Nanobody design against a Mesorhizobium DUF3253 protein

The target, a DUF3253 domain-containing protein from Mesorhizobium: MAADSSIDTTIMQMVVGQWQKTAMVIARTEEALRKAGEQVSWDKIAERIETLDARGAIESQGDLTLWRNSEVRLPQPEAEDR

The starting binder, a nanobody (VHH): QWQLVESGGGLVQAGGSLRLSCTASGFTIEMTNMGWYRQTAGNEREWVALINSFQILHYADSVKGRFTISRDNAKNTVYLQMNSLKPEDTAVYYCTANGLDEDDDEFKTYWGQGTPVTVSS

A model of the two together, with the target as the first chain:
């Protein structure tokens, strides 16, 4: 079973600076983990995405439990963050 | 703490090239996600390029094939090589960093003051 940190690391490889559907990030993460010999459910990957979002490692819009109706990206600075 | 300083912007004719630099202090860029964004007056900031902490490169479609992001870990510097520049590339370019701040175990996002690029037709 893959460690949470290994799942988190793999998610972070898939996320970019523009919005992507949560489902896309989950699917790509699962594929990458499977190719590396790890079997991890989509539900577990989604849980890690929610955790990364709560920690500020990624940004989200929409309801993350609705994988095809929410999006994620790397955080970007707003004007006030300068 | 974490600081990013961009340089290399300027005025260039369409079809020309510029190389932007972004030097980081207060952290080691090898361990962070480094990227470039750009912004024109009155518009939202647009993501341009990313080199993540695993050295995987990503580009926005509008710049793919023309722009190259790279890093020099020894100089703690990330570069954006911009070739075949077009007037629509005119913007203020911002370097960004995302990473875990080990001191407080929090993910942080930083960006610099920006370096203006003008591409004349």
């Amino acid at each position: 079973m893959a460690a949470d940190s290994s799942i988190d690391t793999t998610i972070m490889q898939m996320v970019v600076g523009q919005w992507q559907k949560t489902a896309m990030v989950i699917a790509r993460t699962e594929e990458a983990l499977r190719k590396a010999g790890e079997q991890v459910s989509w539900d577990k990957i989604a849980e890690r995405i929610e955790t990364l979002d709560a920690r500020g490692a990624i940004e989200s819009q929409g309801d993350l439990t609705l994988w095809r109706n929410s999006e994620v990206r790397l955080p970007q600075p707003e004007a006030e963050d300068r | 703490q974490w600081q990013l300083v961009e340089s290399g912007g300027g005025l260039v004719q369409a079809g020309g090239s510029l190389r932007l630099s972004c030097t980081a202090s207060g952290f080691t860029i090898e361990m962070t996600n480094m990227g470039w964004y750009r912004q024109t007056a009155g518009n939202e900031r647009e993501w341009v390029a990313l080199i993540n902490s695993f050295q995987i490169l990503h580009y926005a479609d509008s710049v793919k094939g023309r722009f190259t992001i790279s890093r020099d870990n020894a100089k703690n510097t990330v570069y954006l090589q911009m070739n075949s520049l077009k007037p629509e590339d005119t913007a203020v370019y911002y370097c960004t960093a995302n990473g875990l701040d080990e001191d407080d175990d929090e993910f942080k996002t930083y960006w610099g003051q920006g370096t203006p690029v003008t591409v004349s037709s």

The site combines a helical surface, including target T9, M12, Q13 and R55, with three loop segments: V15 to Q18, G56 to A57, and L74 to E78. At the start, the binder's CDR2 lies against target T9, Q13, V16 and L74, while CDR3 covers target R55 to A57 and P75 to P77. In the binder's framework, W47 rests on target V16 to Q18, and Y37, R45 and W111 meet target Q76 or P77.

Every structure and binding outcome here comes from computation, not experiment. Numbering runs sequentially along each chain and follows no antibody scheme. Each trial edits the binder and is compared with the best design so far.

1. With T109V in CDR3, predicted affinity rises, and the edit is kept. Threonine lies against target P75, Q76 and P77, whereas valine contacts just the prolines. The two side chains are similar in size, so the likely benefit is a methyl in place of a hydroxyl beside the nonpolar proline rings.

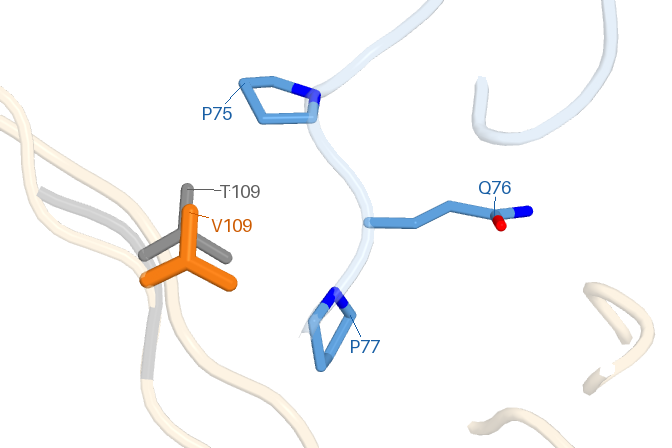
T109V beside target P75, Q76 and P77, with the old side chain in gray, the new one in orange and target residues in blue. Only one of the repeated predictions is pictured each time, with dashes for its possible hydrogen bonds; only those that persist from model to model count as bonds in the text.

2. D104T raises predicted affinity and is carried forward. Neither residue at this CDR3 position has a steady target contact, and binder N52 loses a hydrogen bond to the backbone of target Q13. The contacts do not explain the gain, though removing a charge from a very acidic loop may help.

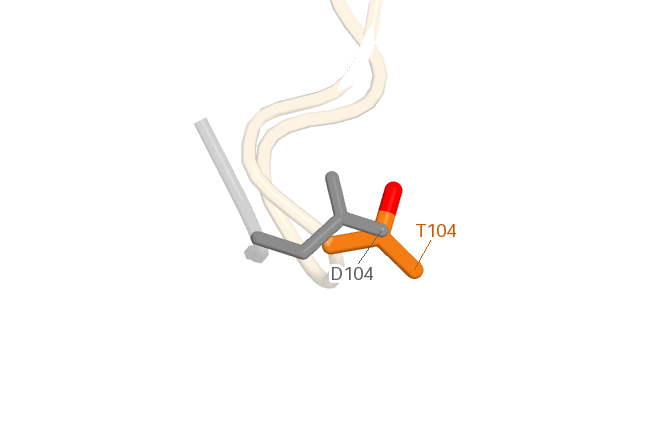
D104T, with no target residue near enough to draw.

3. For L50V+I56H+F107Y+V109N, predicted affinity falls, and the set is dropped. Binder V50 retains target L74 but loses V16, N109 retains target P75 but loses P77, and F54 comes off target M12. H56 still meets target Q13, and Y107 keeps the old packing while adding a backbone-to-backbone hydrogen bond with target R55. Lost nonpolar contact may outweigh that bond, but no edit is isolated.

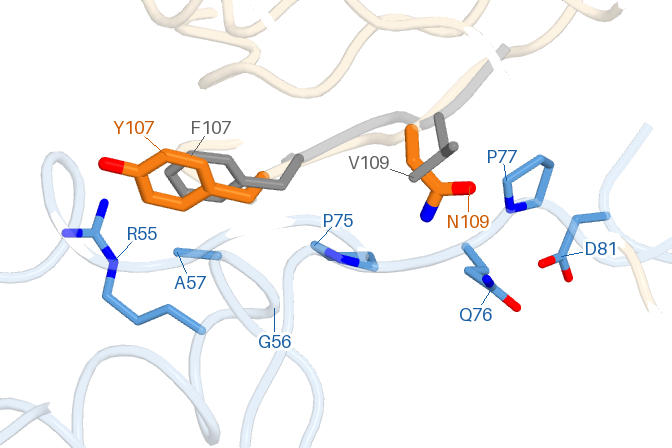
F107Y and V109N among target R55 to A57, P75 to P77, and D81.

4. L50I+L100T+D105Y+F107T lowers predicted affinity sharply and is not kept. The variant cannot be placed reliably on the target, so its contacts are unknown. The edits remove the charge that lets binder D105 form a salt bridge with target R55, and the F107 ring that covers target R55 to A57. They also reshape L50, which sits on target V16 and L74, and L100, which grazes target R55.

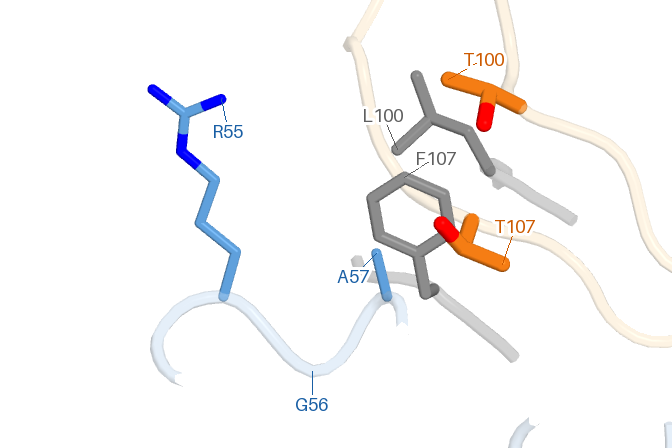
F107T and L100T near target R55, G56 and A57.

5. Under N98Y+L100F+F107L, predicted affinity falls, and the best design so far stands. Y98 turns a glancing contact with target L74 and P75 into packing, F100 reaches target A57, and L107 holds A57 while trading target R55 and G56 for P75. Binder Y37 and R45 gain hydrogen bonds to target Q76 and the E78 backbone, respectively, while F54 loses target M12. With so much contact gained, the decline has no clear explanation.

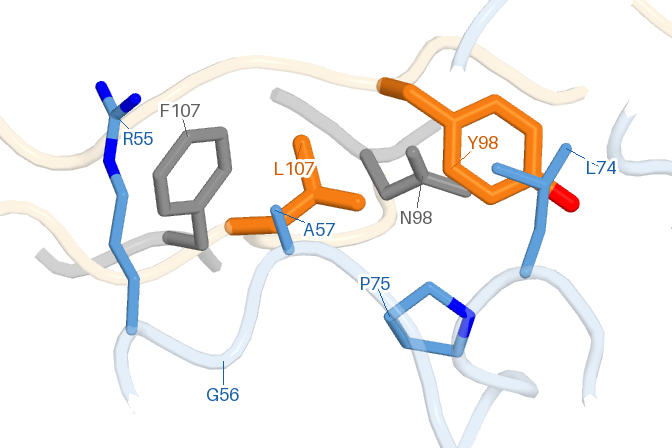
F107L and N98Y with target R55 to A57, L74 and P75.

6. With N33I+N52T+L100F+E102V, predicted affinity rises, and all four edits stay. Two marginal asparagines give way to firmer contacts: I33 in CDR1 rests on target L74, and T52 in CDR2 both packs against target Q13 and hydrogen-bonds to it. F100 only grazes target R55, and V102 has no steady partner. Binder N98 gains a hydrogen bond to the target P75 backbone. Together these gains seem to outweigh the loss of D105's salt bridge, L50's contact with target L74 and F54's with target M12.

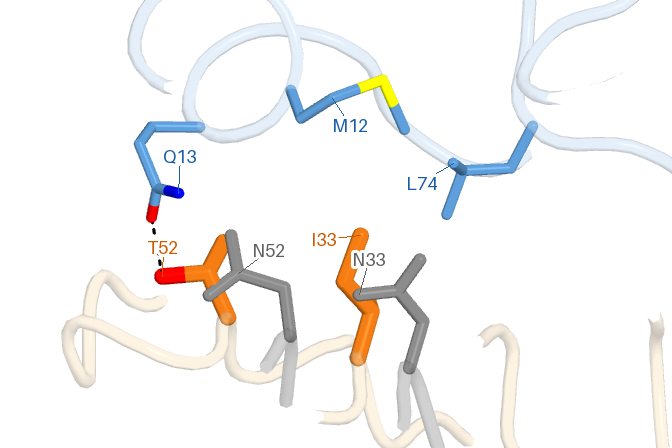
N52T and N33I beside target M12, Q13 and L74.

7. I33F lowers predicted affinity, so isoleucine remains. The ring settles on target M12 instead of L74, and binder L50 picks up the L74 contact. Both side chains are hydrophobic, which suggests that size or shape favors isoleucine here.

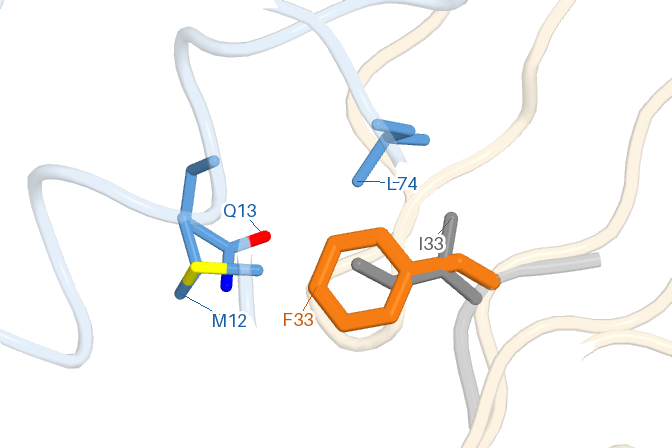
I33F near target M12, Q13 and L74.

8. For F54M+H58F+F107Y, predicted affinity falls steeply, and the edits are discarded. No dependable pose emerges. Beforehand, binder F54 lies on target T9 and Q13, F107 covers target R55 to A57, and H58 touches target V16 and hydrogen-bonds to the Q13 backbone. A phenylalanine side chain cannot make that bond, which is one possible cause among the three changes.

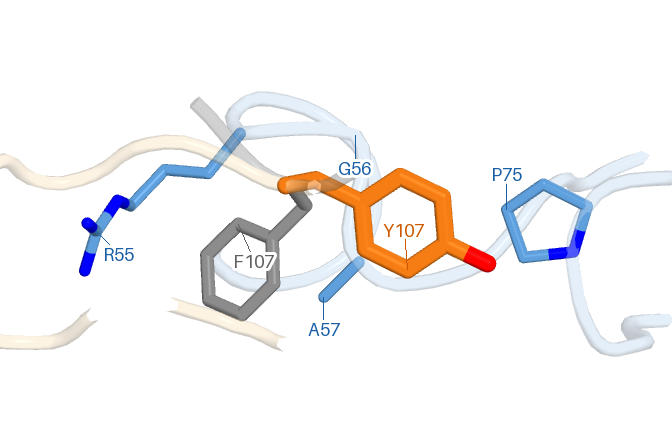
F107Y laid onto the earlier design's pose, with target R55 to A57 and P75.

9. S53V+Q55G+D105L raises predicted affinity and becomes the best design so far. Binder V53 only brushes target Q13, as serine does, and binder positions 55 and 105 have no steady contact before or after. The contacts leave the gain unexplained. Glycine may ease the CDR2 turn, or CDR3 may benefit from losing another acid.

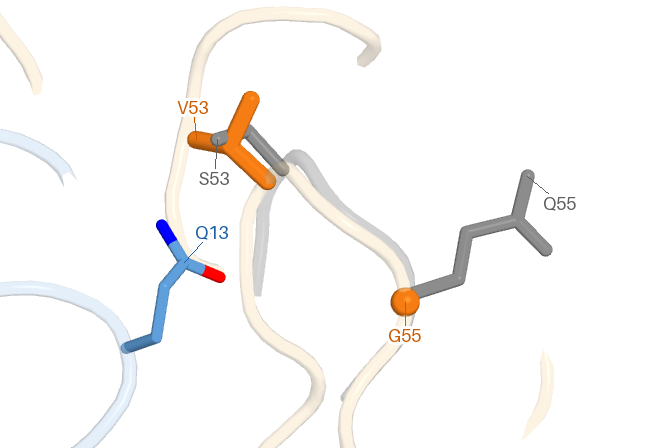
S53V and Q55G near target Q13.

10. With V109N, predicted affinity falls, and valine stays. Asparagine holds target P75 but loses P77, as in trial 3. Tested alone, it supports the inference from trial 1 that these prolines favor a nonpolar neighbor over a polar one of similar size.

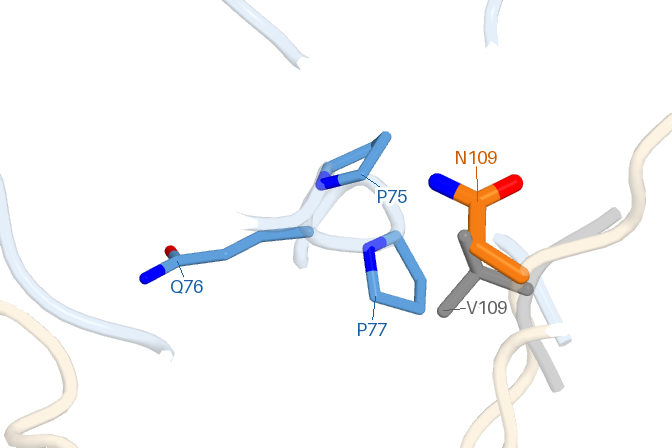
V109N beside target P75, Q76 and P77.

11. N98D+F107M+Y110R brings a large fall in predicted affinity and is dropped. The binder's placement becomes uncertain. Binder N98 hydrogen-bonds to the target P75 backbone, probably as a donor, a role that charged aspartate cannot fill. The same trial replaces the ring on target R55 to A57 and adds a charge at binder position 110, previously without steady contact, so the cause is unresolved.

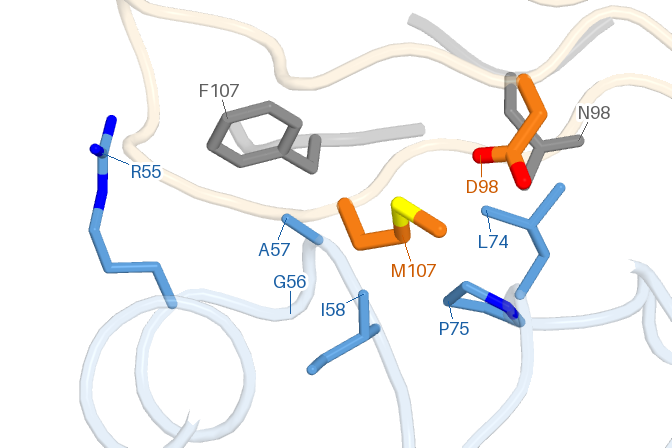
F107M and N98D laid onto the earlier design's pose, with target R55 to I58, L74 and P75.

12. Under V53I+N98Y+V109T, predicted affinity falls sharply, and none of the edits is kept. I53 still just brushes target Q13, and Y98 keeps the bond to the target P75 backbone while adding packing on L74 and P75. T109, however, has no steady contact. Binder I33 also loses target L74, and contacts shift at binder Y37, L105 and F107. Losing valine's fit against the prolines is a plausible contributor, given trials 1 and 10.

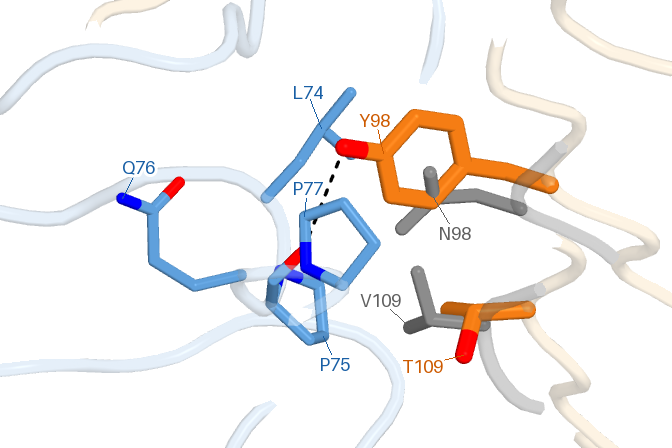
V109T and N98Y along target L74 to P77.

13. T52Q+F54S+I56Q+F107E greatly lowers predicted affinity and is set aside. The modelled complex is too uncertain to give new contacts. Three edits alter the CDR2 residues around target Q13, and the fourth puts a carboxylate where a ring covers target R55 to A57. Stripping nonpolar surface from both patches probably costs more than any attraction to target R55 returns.

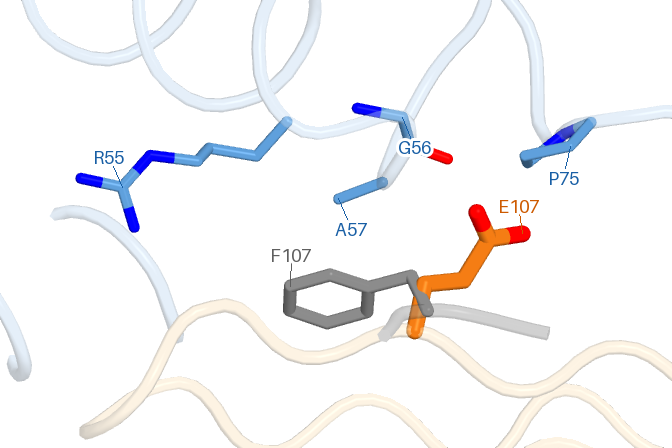
F107E with target R55, G56, A57 and P75.

14. E30R leaves predicted affinity about level and is not adopted. Neither side chain at this CDR1 position has a steady target contact, which fits the lack of response to a charge reversal.

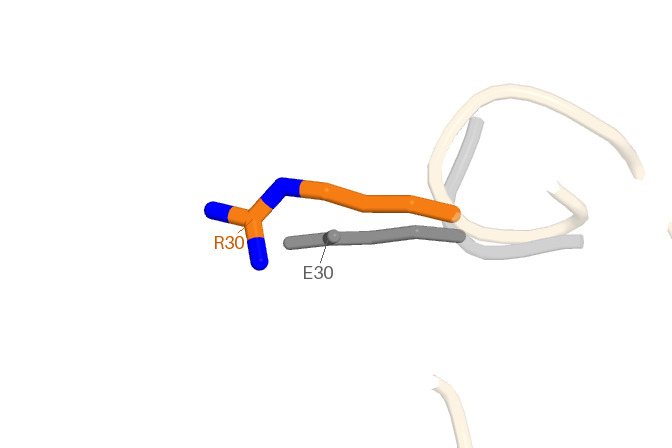
E30R, with no target residue within drawing range.

15. With L50K+F54L+T96S+N98D, predicted affinity falls a long way, and the set is rejected. There is no reliable pose to inspect. Charges replace binder L50, on nonpolar target V16, and N98, at the target P75 backbone, and both could be costly to bury. The other edits shrink side chains that touch target T9, Q13 and P77, so no single edit can be blamed.

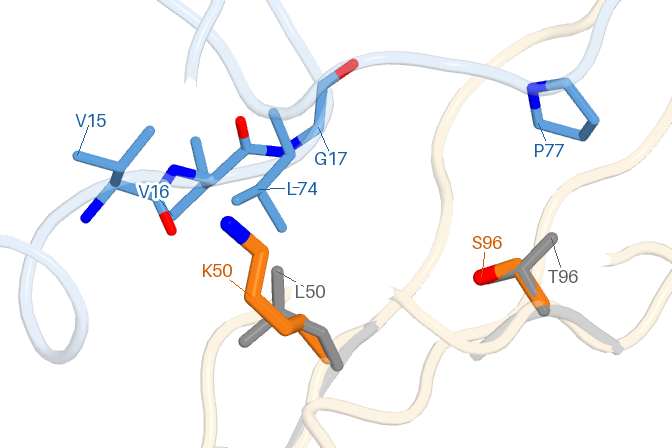
L50K and T96S laid onto the earlier design's pose, with target V15 to G17, L74 and P77.

16. L50F+F54S+H58T lowers predicted affinity steeply and is not carried forward. Again the binder finds no well-defined placement. Binder L50 and H58 both lie on target V16 beforehand, and F54 on target T9 and Q13. A larger residue at 50 may crowd the site, and threonine may be too short to keep H58's bond to the target Q13 backbone.

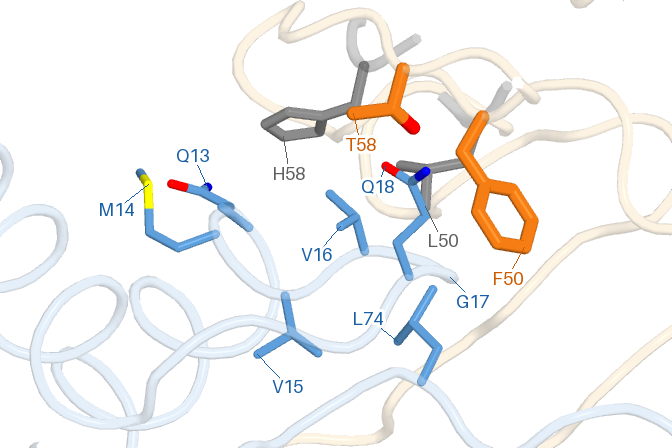
L50F and H58T beside target Q13 to Q18 and L74.

17. For T28P, predicted affinity is essentially unchanged, and threonine stays. This CDR1 position makes no steady contact in either form. Binder V109 loses target P75 at no evident cost, hinting that target P77 is its more important partner.

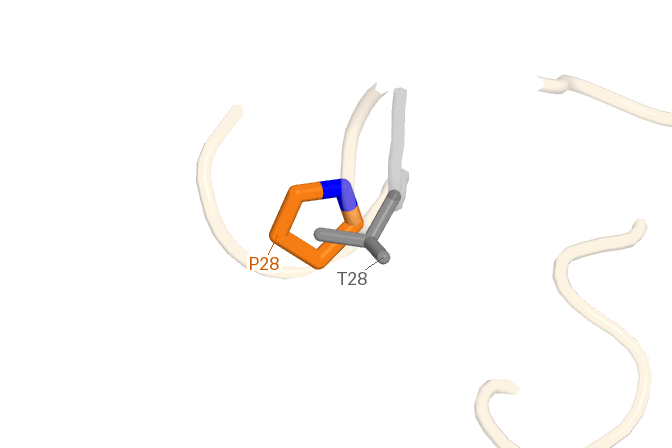
T28P, with no target residue close enough to show.

18. With N98Y+E106R+F107L, predicted affinity rises, and the edits are kept. Y98 preserves the bond to the target P75 backbone and adds packing on L74 and P75. L107 exchanges target R55 and G56 for P75 while holding A57, and position 106 remains without steady contact. Binder F100 gains target D8 and M12, and L50 takes target L74 as I33 leaves it, while I56 loses target Q13 and V109 loses target P75. Y98, F100 and L107 also occur together in trial 5, so their value appears to depend on E106R, the edits kept in between, or both.

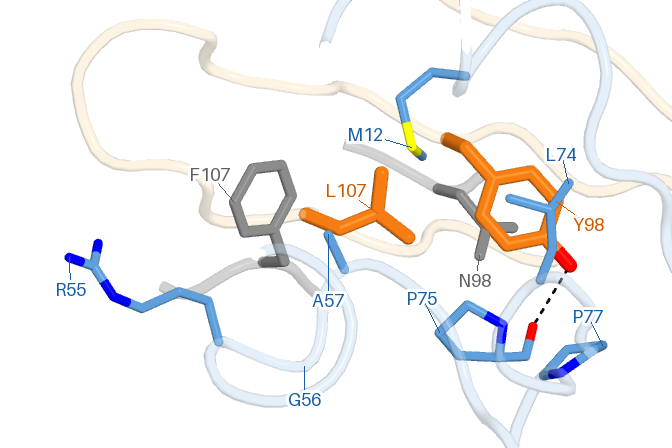
F107L and N98Y among target M12, R55 to A57, L74, P75 and P77.

19. F54A leaves predicted affinity about the same and is not adopted. Alanine gives up the ring's packing on target T9 and Q13, but the hydrogen bond from the binder backbone to Q13 survives. The ring therefore seems to add little in this design, which cautions against blaming position 54 for the earlier combined losses.

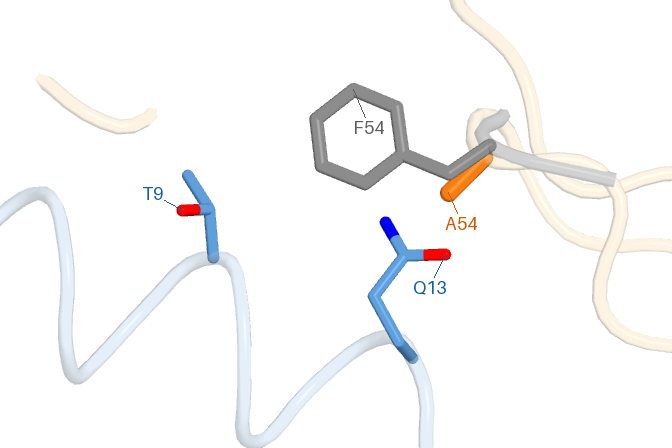
F54A beside target T9 and Q13.

The best design overall comes from trial 18, with a confidently modelled interface and predicted affinity far above the start: QWQLVESGGGLVQAGGSLRLSCTASGFTIEMTIMGWYRQTAGNEREWVALITVFGILHYADSVKGRFTISRDNAKNTVYLQMNSLKPEDTAVYYCTAYGFDVDTLRLKVYWGQGTPVTVSS

It carries N33I+N52T+S53V+Q55G+N98Y+L100F+E102V+D104T+D105L+E106R+F107L+T109V.

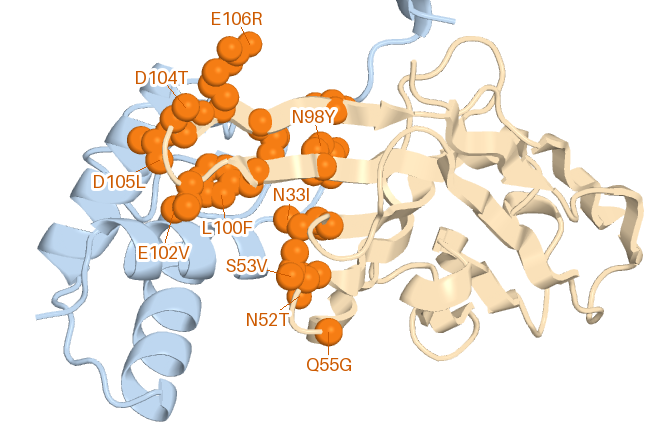
The whole final complex, with the target in pale blue, the binder in pale orange and side chains that differ from the start as orange spheres.

The predictions favor mostly nonpolar cover for the target's L74 to P77 loop. The clearest single preference is valine at binder 109, against target P77. Binder Y37, T96, Y98, L107 and W111 complete that cover, with Y98 and W111 also hydrogen-bonding to the target backbone. Target V16 is met by binder W47, L50 and H58, while target Q13 takes hydrogen bonds from binder T52, H58 and the backbone at 54. Near target M12, binder position 33 does better with isoleucine than phenylalanine.

The predictions also lean toward a less acidic, more hydrophobic CDR3. In the final model, binder F100 lies on target D8, M12, L52 and A57, V102 on target S5, and L105 on target L52 and R55, while the T104 backbone bonds to target R55. Of the edits behind these contacts, only D104T is tested alone.

The changes to avoid on this computed evidence are polar residues at binder 109 and phenylalanine at 33. Replacing binder L50 or H58, or placing a charge at 98 or 107, also accompanies a fall in predicted affinity every time, though always alongside other edits.